# An antibody Fv against a DprA winged helix domain, swap by swap

The starting design was an antibody Fv set against a mostly helical face of its target, a DprA winged helix domain-containing protein from an Acidobacteriota bacterium.

Target sequence: MRLALTPETGAESPGAQTASLFQEPSLSPHEKKIYKVLKADEAMHLDEIIEKLELELSSSEIFAAMFELELAGKVKQRPGKNFVRSFSLTCF

Starting design: VH: EVQLQQSGPELVKPGASVKMSCKASGYTLTRDFAHWVKQKPGQGLEWIGFIVTLFDFVKYNEKFKGKATLTSDKSSSTAYMELSSLTSKDSAVYYCARLPFQNLGVIYWGQGTTLTVSS VL: DVLMTQTPLSLPVSLGDQASISCRSSQSPPSSSGGYALEWYLQKPGQSPKLLIYKVSNRASGVPDRFSGSGSGTDFTLKISRVEAEDLGVYYCFQESSKPYTFGGGTKLEIK

Computed backbone of the complex, before any changes:
């Protein structure tokens, strides 16, 4: 047994969760806006993501945040420039 | 240090196409914007568009759709712009400018590529 | 398209003077924007443009603190507190808030 059983282990504990625990507290404000626009079970084309956010975020902010979300495994790319939310084990 | 090298000057005839390049060294192409900018002799600057190689995304100034085509090659850290159906109105210096995703306040400019379309 | 109007077109100064350059946009930034993506560039003769200021008031890396940017709404200003010879050239504002992105027409800073 080790301290790696802290919340940083990344596994979701069954039965202990509320919807608020799925709002990643480590997301930046720009990353949260992108994550909110994405659908949990359906991929969204990059053009649509940008169109929905371009009045709130600059292109630089959108692409920088998309890069960080993909690097963290919180967004996955699907064929044809489509993106979907993903839940992954990102704890250390 | 990051350096951008653009391809050399071009002298072409009307109706031709030209493809110019913008190569980065010491820097990963897939993590930046590559913007292209036009400057006619003695005149100001005009934004053409950008490409983001990481996401295979291109955005054009509507004025340049059909004129400019932006592409890139991530393995060589090179961005390209092709200009088609050239006329004398296309004679200008063309700059590339590369903006890293994570370094606000930093932008790198190439030295410019001079295009002369003989009338 | 957003028109960026710079004044003056030419600004003759003596070295050591304060200089002030205005940039006015034809449209307000999008209401939900976190701020206007307004930049200032200097282009010296025979050189590529160089970023001075981003997001209205932030100095780019390596830019001396004698350069400052300010403004809101449609009105933006670049100030140089003490002009040095290396500051001479053409200054451009650039907006990145509405597509297509547009530059101002330029202001030439030159010695009297």
């Amino acid at each position: 047994m080790r301290l790696a059983l802290t919340p940083e282990t990344g596994a979701e504990s069954p039965g202990a969760q509320t919807a608020s625990l799925f709002q990643e507290p480590s997301l930046s404000p720009h990353e949260k806006k992108i994550y909110k626009v994405l659908k949990a079970d359906e991929a969204m084309h990059l053009d649509e993501i940008i169109e929905k956010l371009e009045l709130e975020l600059s292109s630089s902010e959108i692409f920088a945040a998309m890069f960080e979300l993909e690097l963290a495994g919180k967004v996955k790319q699907r064929p044809g420039k489509n993106f979907v939310r993903s839940f992954s084990l990102t704890c250390f | 240090e990051v350096q951008l090298q653009q391809s050399g000057p071009e002298l072409v005839k009307p109706g031709a196409s030209v493809k110019m390049s913008c190569k980065a060294s010491g820097y990963t192409l897939t993590r930046d914007f590559a913007h292209w900018v036009k400057q006619k002799p003695g005149q100001g600057l005009e934004w053409i568009g950008f490409i983001v190689t990481l996401f295979d995304f291109v955005k054009y100034n509507e004025k340049f759709k059909g004129k400019a085509t932006l592409t890139s090659d991530k393995s060589s850290s090179t961005a390209y712009m092709e200009l088609s159906s050239l006329t004398s109105k296309d004679s200008a210096v063309y700059y590339c400018a590369r903006l890293p995703f994570q370094n606000l306040g930093v932008i790198y400019w190439g030295q410019g590529t001079t295009l002369t379309v003989s009338s | 398209d957003v028109l960026m109007t710079q004044t003056p077109l030419s600004l003759p100064v003596s070295l050591g003077d304060q200089a002030s350059i205005s940039c006015r946009s034809s449209q307000s930034p999008p209401s939900s924007s976190g701020g206007y993506a307004l930049e200032w560039y200097l282009q010296k003769p025979g050189q590529s443009p160089k970023l001075l200021i981003y997001k209205v008031s932030n100095r780019a890396s390596g830019v001396p603190d004698r350069f400052s940017g300010s403004g809101s709404g449609t009105d933006f200003t670049l100030k140089i507190s003490r002009v040095e010879a290396e500051d001479l050239g053409v200054y451009y504002c650039f907006q990145e808030s509405s597509k297509p992105y547009t530059f101002g027409g330029g202001t030439k800073l030159e010695i009297k």

All structures and binding effects here came from computation, not experiment. Binder residues are marked HC (heavy chain) or LC (light chain), and unmarked residues belong to the target. Numbering is sequential along each chain rather than following an antibody scheme.

The heavy chain covered a hydrophobic patch around the target's Phe63 and Phe67, largely with HC Phe33, HC Phe50, HC Phe55, HC Phe57 and HC Phe101. The light chain made mainly polar contacts, with Glu54, Ser59 and Glu61. Each step applied one or more swaps to the baseline, meaning the best design so far, and was compared with it.

## Step 1: LC Pro30Leu

LC Pro30, in CDR-L1, rested against Leu55. Swapping it for leucine was predicted to be tolerated, without gain, so the baseline stood. The leucine found no lasting contact, suggesting that the proline's contact had contributed little.

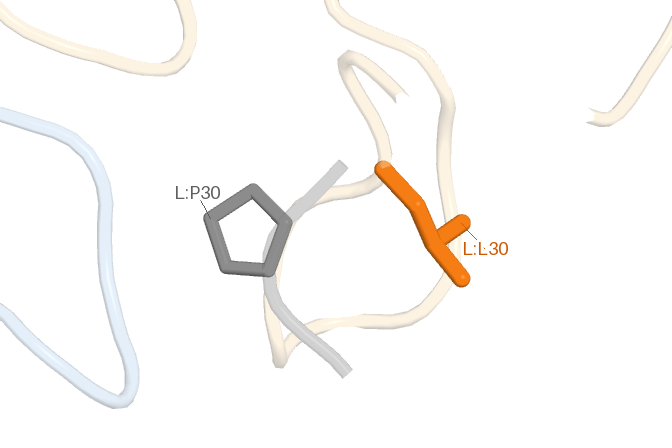
LC Pro30Leu, with the old binder overlaid on the new pose, the old side chain gray and the new one orange; target residues, blue in close-ups, are too distant to appear here. Only one of the repeated predictions is pictured each time, with dashes for its possible hydrogen bonds; some don't hold up in repeat predictions, and the text doesn't count them.

## Step 2: HC Phe50Leu, HC Phe55Met, HC Gln102Val

In CDR-H2, HC Phe50 touched Ser59 and Phe63, while HC Phe55 lay against Phe63, Met66, Phe67 and Phe83. HC Gln102, in CDR-H3, hydrogen-bonded to Glu68.

The variant was predicted to bind far more weakly and was dropped. It could not be placed reliably on the target. Removing two rings and a hydrogen-bonding group plausibly undermined the interface, but no single swap could be blamed.

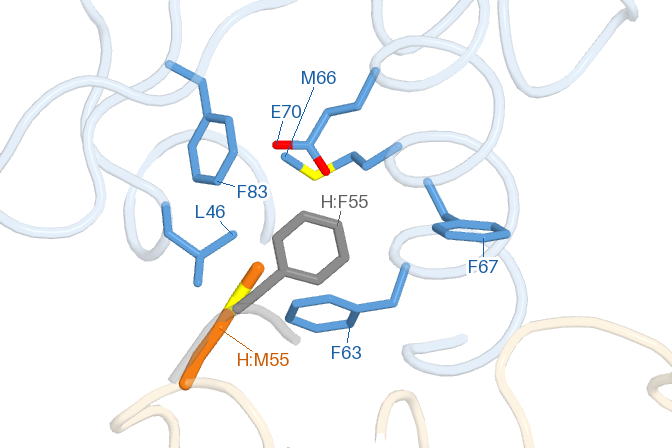
HC Phe55Met with target Phe63, Met66, Phe67 and Phe83.

## Step 3: HC Val52Leu, HC Phe55Tyr, LC Glu96Thr

HC Val52 sat against Phe63, and HC Phe55 covered the hydrophobic patch. LC Glu96, in CDR-L3, only grazed Ser58 and Ser60.

This combination underperformed in silico and was not kept. Its binding geometry was uncertain, so contacts could not explain the loss.

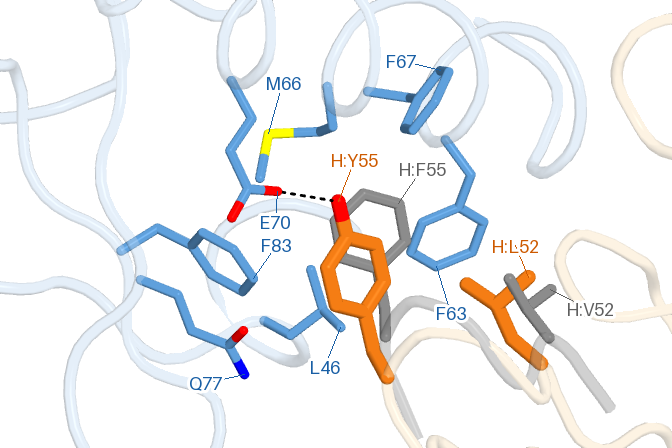
HC Phe55Tyr and HC Val52Leu with target Phe63, Met66, Phe67 and Phe83.

## Step 4: HC Phe57Ile, LC Pro30Lys

HC Phe57, in CDR-H2, spanned Leu46, Ile50 and Phe63, while LC Pro30 touched Leu55.

Together the swaps were predicted to impair binding severely, and both were discarded. No trustworthy pose emerged. A branched isoleucine may have covered less of this surface than the flat ring, although the lysine could also have contributed.

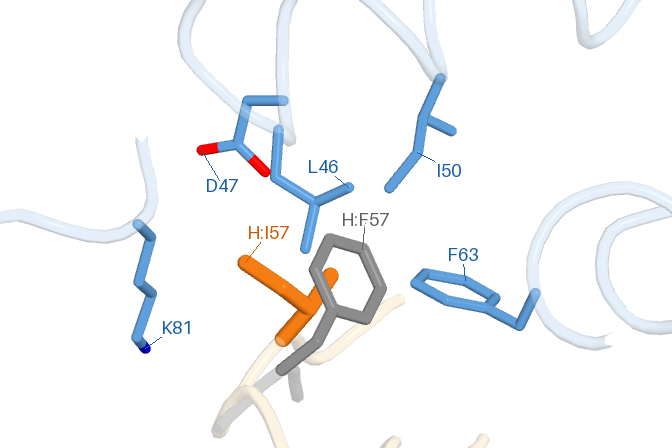
HC Phe57Ile with target Leu46, Ile50 and Phe63.

## Step 5: HC Leu54Arg

HC Leu54, in CDR-H2, leaned on Phe67. With arginine there, the design was predicted to bind more tightly and became the baseline.

HC Arg54 formed a salt bridge with Glu70. The position bordered both the hydrophobic patch and an acidic side chain, so a long residue with a positive tip probably suited it better than a purely nonpolar one.

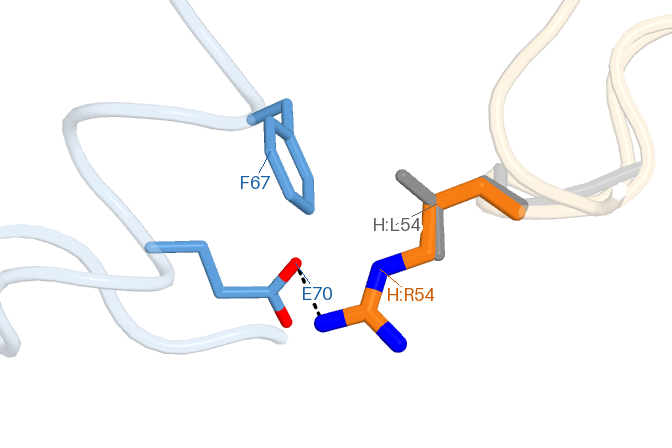
HC Leu54Arg with target Phe67 and Glu70.

## Step 6: HC Arg54Lys, HC Phe55Tyr

HC Arg54 paired with Glu70, and HC Phe55 contacted Phe63, Met66, Phe67 and Phe83. These swaps were predicted to be tolerated but offered no advantage, leaving the baseline unchanged.

The lysine kept the salt bridge and touched Phe67. The tyrosine lay against Leu46, Phe63 and Phe83, hydrogen-bonding to Glu70 and the Phe67 backbone. Either positive residue apparently served. The result also shifted suspicion in step 3 toward the other two swaps, though the background differed.

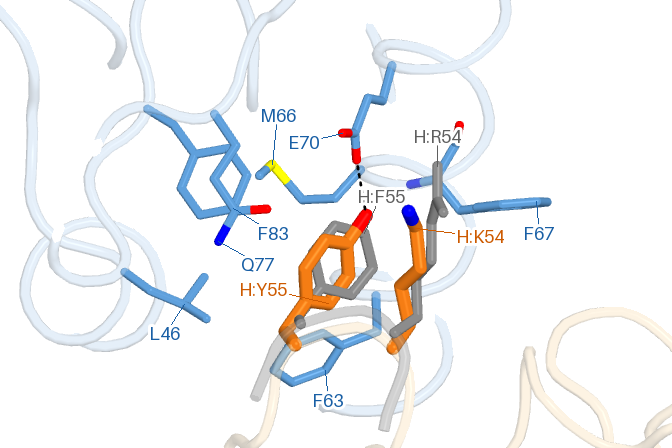
HC Phe55Tyr and HC Arg54Lys with target Leu46, Phe63, Phe67, Glu70 and Phe83.

## Step 7: HC Asp56Leu, LC Ser31Thr, LC Lys55Pro

HC Asp56, in CDR-H2, hydrogen-bonded through its backbone to Lys81. LC Ser31, in CDR-L1, brushed Leu55 and Glu56, and LC Lys55, in CDR-L2, formed a salt bridge with Glu61.

The resulting design was expected to be a weaker binder and was set aside. The backbone bond survived, but neither new LC residue held a contact, and HC Gln102 lost its bond to Glu68. The combined losses, or proline's constraint on the loop, may have been responsible.

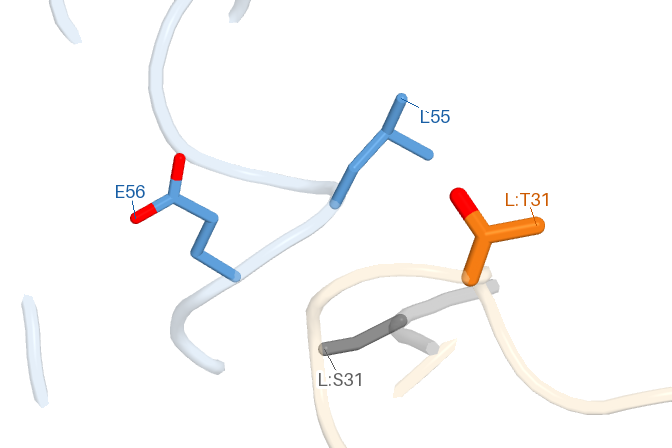
LC Ser31Thr with target Leu55 and Glu56.

## Step 8: HC Phe33Tyr, HC Asp56Thr, HC Phe101Leu

HC Phe33, in CDR-H1, covered Ser59, Ser60 and Phe63. HC Asp56 made its backbone bond to Lys81, and HC Phe101, in CDR-H3, met Phe63, Ala64 and Phe67.

The set was predicted to be damaging and was not retained. The threonine preserved the backbone bond and the leucine kept the same partners, but the tyrosine touched only Ser60. Its added hydroxyl may have fitted poorly, though that swap was not tested alone.

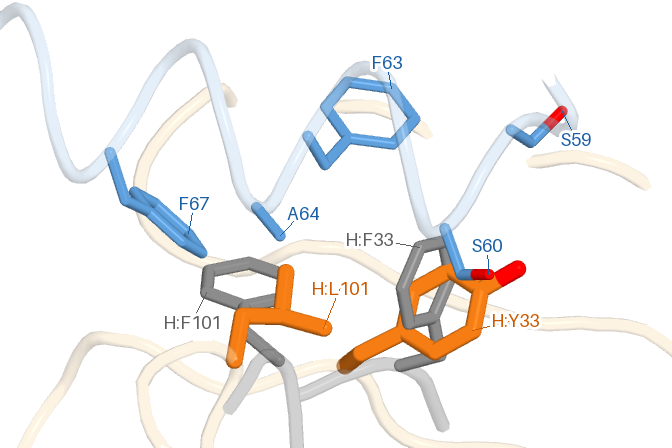
HC Phe101Leu and HC Phe33Tyr with target Ser59, Ser60, Phe63, Ala64 and Phe67.

## Step 9: LC Pro30Tyr

LC Pro30 now only skimmed Leu55. Tyrosine left predicted binding about the same and was not adopted. It made no stable contact, the pose shifted, and the salt bridge between LC Lys55 and Glu61 disappeared, suggesting that this bridge was dispensable.

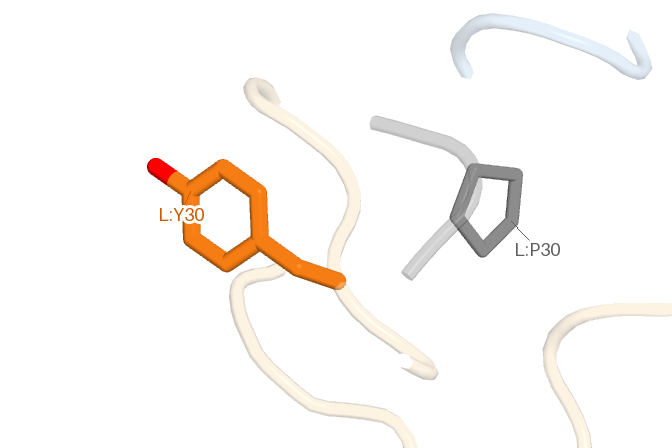
LC Pro30Tyr, with the old binder overlaid on the new pose and no target residue near enough to draw.

## Step 10: HC Gln102Arg

HC Gln102 lay against Phe67 and hydrogen-bonded to Glu68. The swap was predicted to improve binding and was carried forward.

The arginine packed against both residues and formed a salt bridge with Glu68. As in step 5, the likely benefit was a complementary charge at the patch's acidic rim.

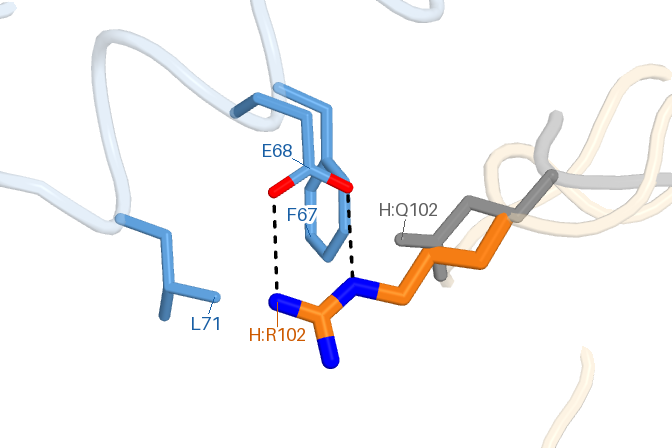
HC Gln102Arg with target Phe67, Glu68 and Leu71.

## Step 11: HC Phe33Leu, HC Phe101Tyr, LC Tyr101Trp

HC Phe33 contacted Ser59, Ser60 and Phe63, and HC Phe101 contacted Phe63, Ala64 and Phe67. LC Tyr101, in CDR-L3, hydrogen-bonded to Ser59. In silico, the variant roughly matched the baseline, which stayed.

In a shifted pose, the leucine touched Ser59 and Phe63, the tyrosine met Ala64, Phe67, Glu68 and Leu71, and the tryptophan rested on Ser59. Among other changes, HC Arg31 gained a salt bridge with Glu70, while LC Glu96 lost a hydrogen bond to Ser60. Gains and losses may have cancelled.

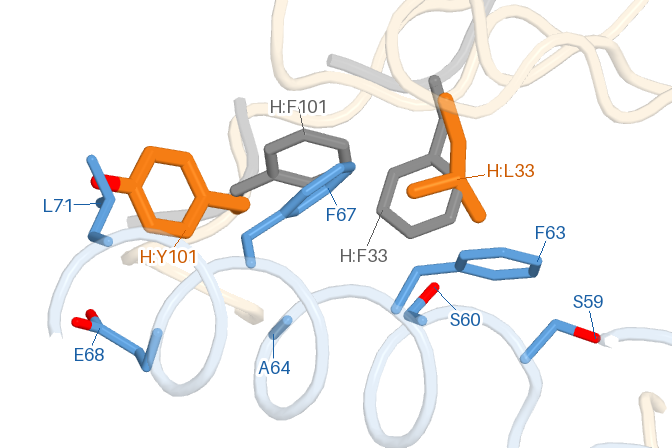
HC Phe101Tyr and HC Phe33Leu with target Ser59, Phe63, Ala64, Phe67, Glu68 and Leu71.

## Step 12: LC Lys99Met

LC Lys99, in CDR-L3, had initially paired with Glu54 but now hydrogen-bonded to Ser59. Methionine was predicted to impair binding, so the lysine stayed.

The new side chain hardly reached Ser59. Methionine resembles lysine in shape but lacks its charged, hydrogen-donating tip, which was probably what this polar site favored.

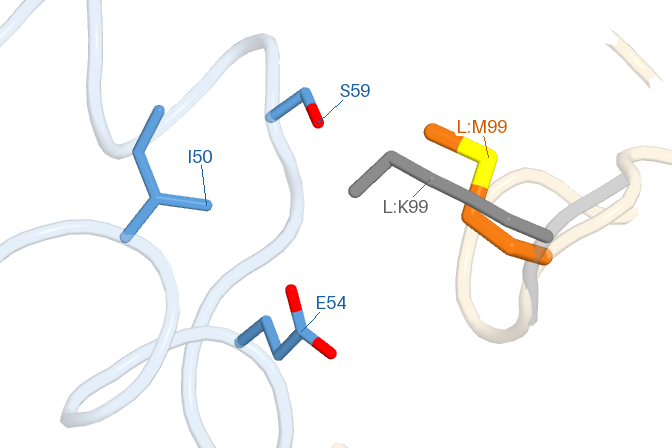
LC Lys99Met with target Ile50, Glu54 and Ser59.

## Step 13: LC Ser31Gly

LC Ser31 shared a backbone-to-backbone hydrogen bond with Leu55. Glycine was predicted to be tolerated, with no benefit, and the baseline held. The bond persisted, as it required no side chain, which likely explained the neutral result.

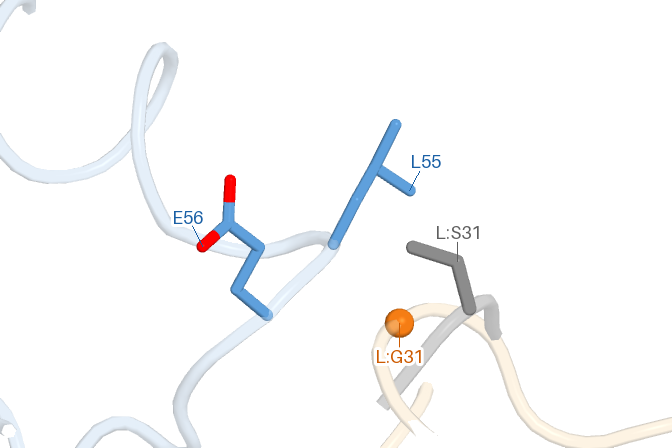
LC Ser31Gly with target Leu55 and Glu56.

## Step 14: HC Arg54Ala

HC Arg54 rested on Phe67 while pairing with Glu70. The alanine variant was predicted to bind more weakly and was rejected.

Alanine lost both interactions and merely grazed Gln77. Alongside the leucine and lysine results, this supported a preference for a long, positive side chain here.

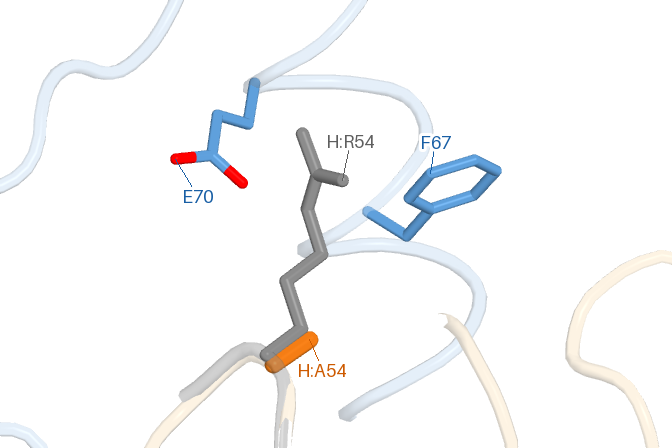
HC Arg54Ala with target Phe67 and Glu70.

## Step 15: HC Arg31Glu, HC Phe101Leu

HC Arg31, in CDR-H1, touched Phe67, and HC Phe101 lay on Phe63, Ala64 and Phe67. The variant outperformed the baseline in silico and replaced it.

The glutamate still touched Phe67, the leucine retained Phe63 and Phe67, and HC Arg102 gained contact with Leu71. A smaller neighbor may have let that arginine settle, but the contacts did not clearly explain the gain. HC Phe101Leu had also appeared in the losing set of step 8, showing why a group's outcome cannot be assigned to each member.

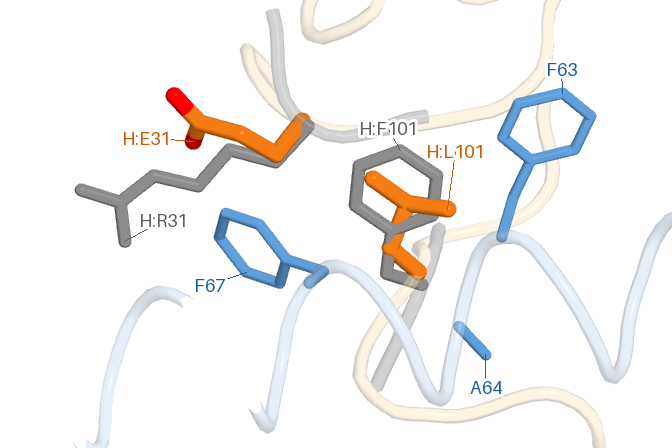
HC Phe101Leu and HC Arg31Glu with target Phe63, Ala64 and Phe67.

## Step 16: LC Glu96Asp, LC Lys99Met

LC Glu96 hydrogen-bonded to Ser60, and LC Lys99 to Ser59. The double swap was predicted to be damaging and was dropped.

Both bonds gave way to glancing contacts, and HC Asp56 stopped packing against Lys81. Because the methionine had underperformed alone, it could have accounted for the loss, leaving the aspartate's effect unresolved.

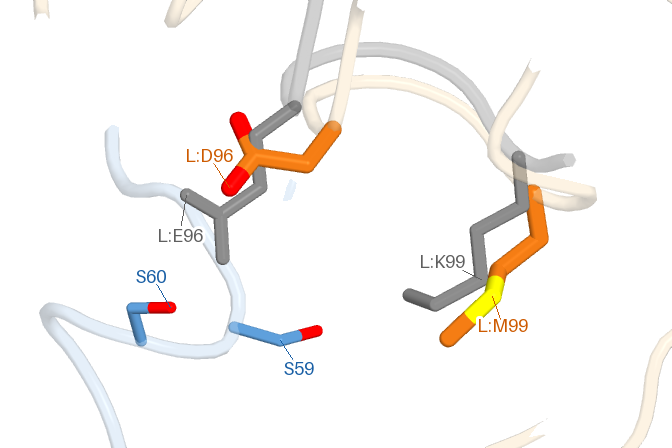
LC Glu96Asp and LC Lys99Met with target Ser59 and Ser60.

## Step 17: HC Leu99Arg, LC Glu96Asp, LC Ser97Leu

HC Leu99, in CDR-H3, only brushed Ser60. In CDR-L3, LC Glu96 hydrogen-bonded to Ser60, while LC Ser97 had no regular target partner.

This design was expected to be a stronger binder, and all three swaps entered the baseline. The aspartate bonded to Ser60, the leucine packed against Ser58, and LC Ser33 gained contact with Glu56. The arginine made no persistent target contact. Added packing around Ser58 was a plausible reason, although no swap was isolated.

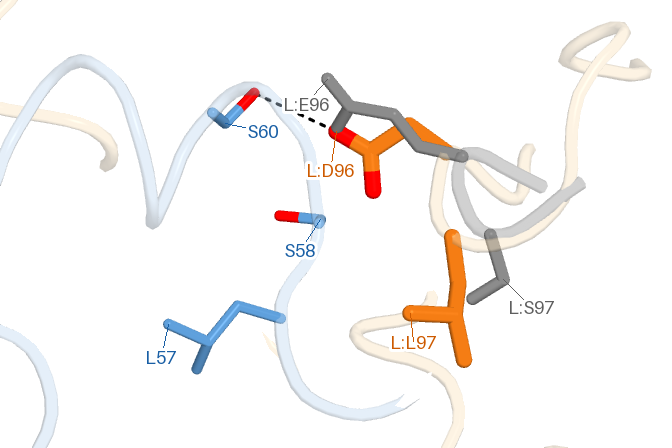
LC Glu96Asp and LC Ser97Leu with target Leu57, Ser58 and Ser60.

## Step 18: LC Ser98Gln

LC Ser98, in CDR-L3, had no consistent contact with the target. Glutamine was predicted to make little difference and was not kept. It found no partner either, suggesting that this side chain lay outside the working interface.

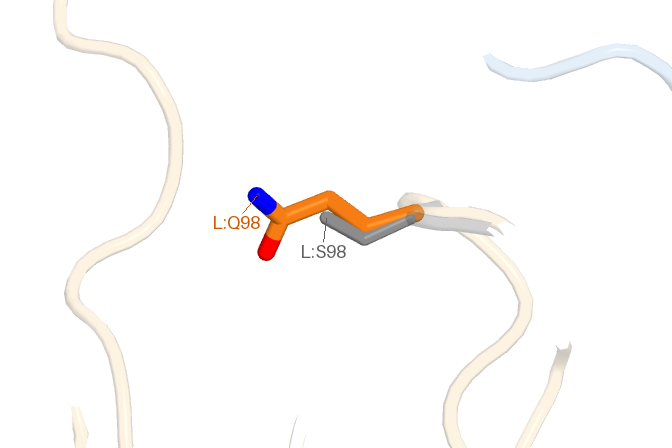
LC Ser98Gln, with no target residue close enough to show.

## The resulting design

The best design came from step 17 and was predicted to bind far more tightly than the start, with a confidently modelled interface. It carried HC Arg31Glu, HC Leu54Arg, HC Leu99Arg, HC Phe101Leu, HC Gln102Arg, LC Glu96Asp and LC Ser97Leu.

Final design: VH: EVQLQQSGPELVKPGASVKMSCKASGYTLTEDFAHWVKQKPGQGLEWIGFIVTRFDFVKYNEKFKGKATLTSDKSSSTAYMELSSLTSKDSAVYYCARRPLRNLGVIYWGQGTTLTVSS VL: DVLMTQTPLSLPVSLGDQASISCRSSQSPPSSSGGYALEWYLQKPGQSPKLLIYKVSNRASGVPDRFSGSGSGTDFTLKISRVEAEDLGVYYCFQDLSKPYTFGGGTKLEIK

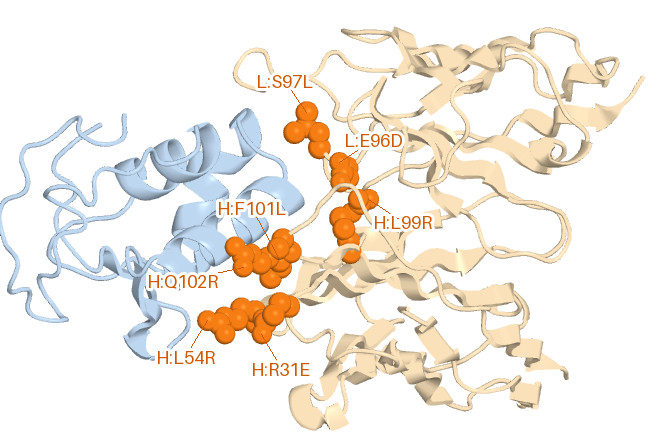
The whole final complex, with the target pale blue, the binder pale orange and side chains that differ from the start as orange spheres.

## What this target wants from a binder

The predictions favored a hydrophobic center over Phe63 and Phe67, built from HC Phe33, HC Phe50, HC Val52, HC Phe55, HC Phe57 and HC Leu101. Not every position needed a ring, since leucine was accommodated at HC 33 and HC 101.

At the acidic rim, they favored long, positive side chains: arginine or lysine at HC 54 for Glu70, and arginine at HC 102 for Glu68. These positions had the clearest evidence, from single swaps. Around Ser58 to Ser60, the preferred design supplied hydrogen bonds from LC Asp96, LC Lys99 and LC Tyr101, with packing from LC Leu97. Single swaps at LC 30, LC 31 and LC 98 mattered little.

The predictions argued against trimming HC Arg54 or making LC Lys99 nonpolar. Less certainly, because those swaps came in groups, they also argued against replacing the CDR-H2 phenylalanines with nonaromatic residues, a change shared by both of the largest predicted losses.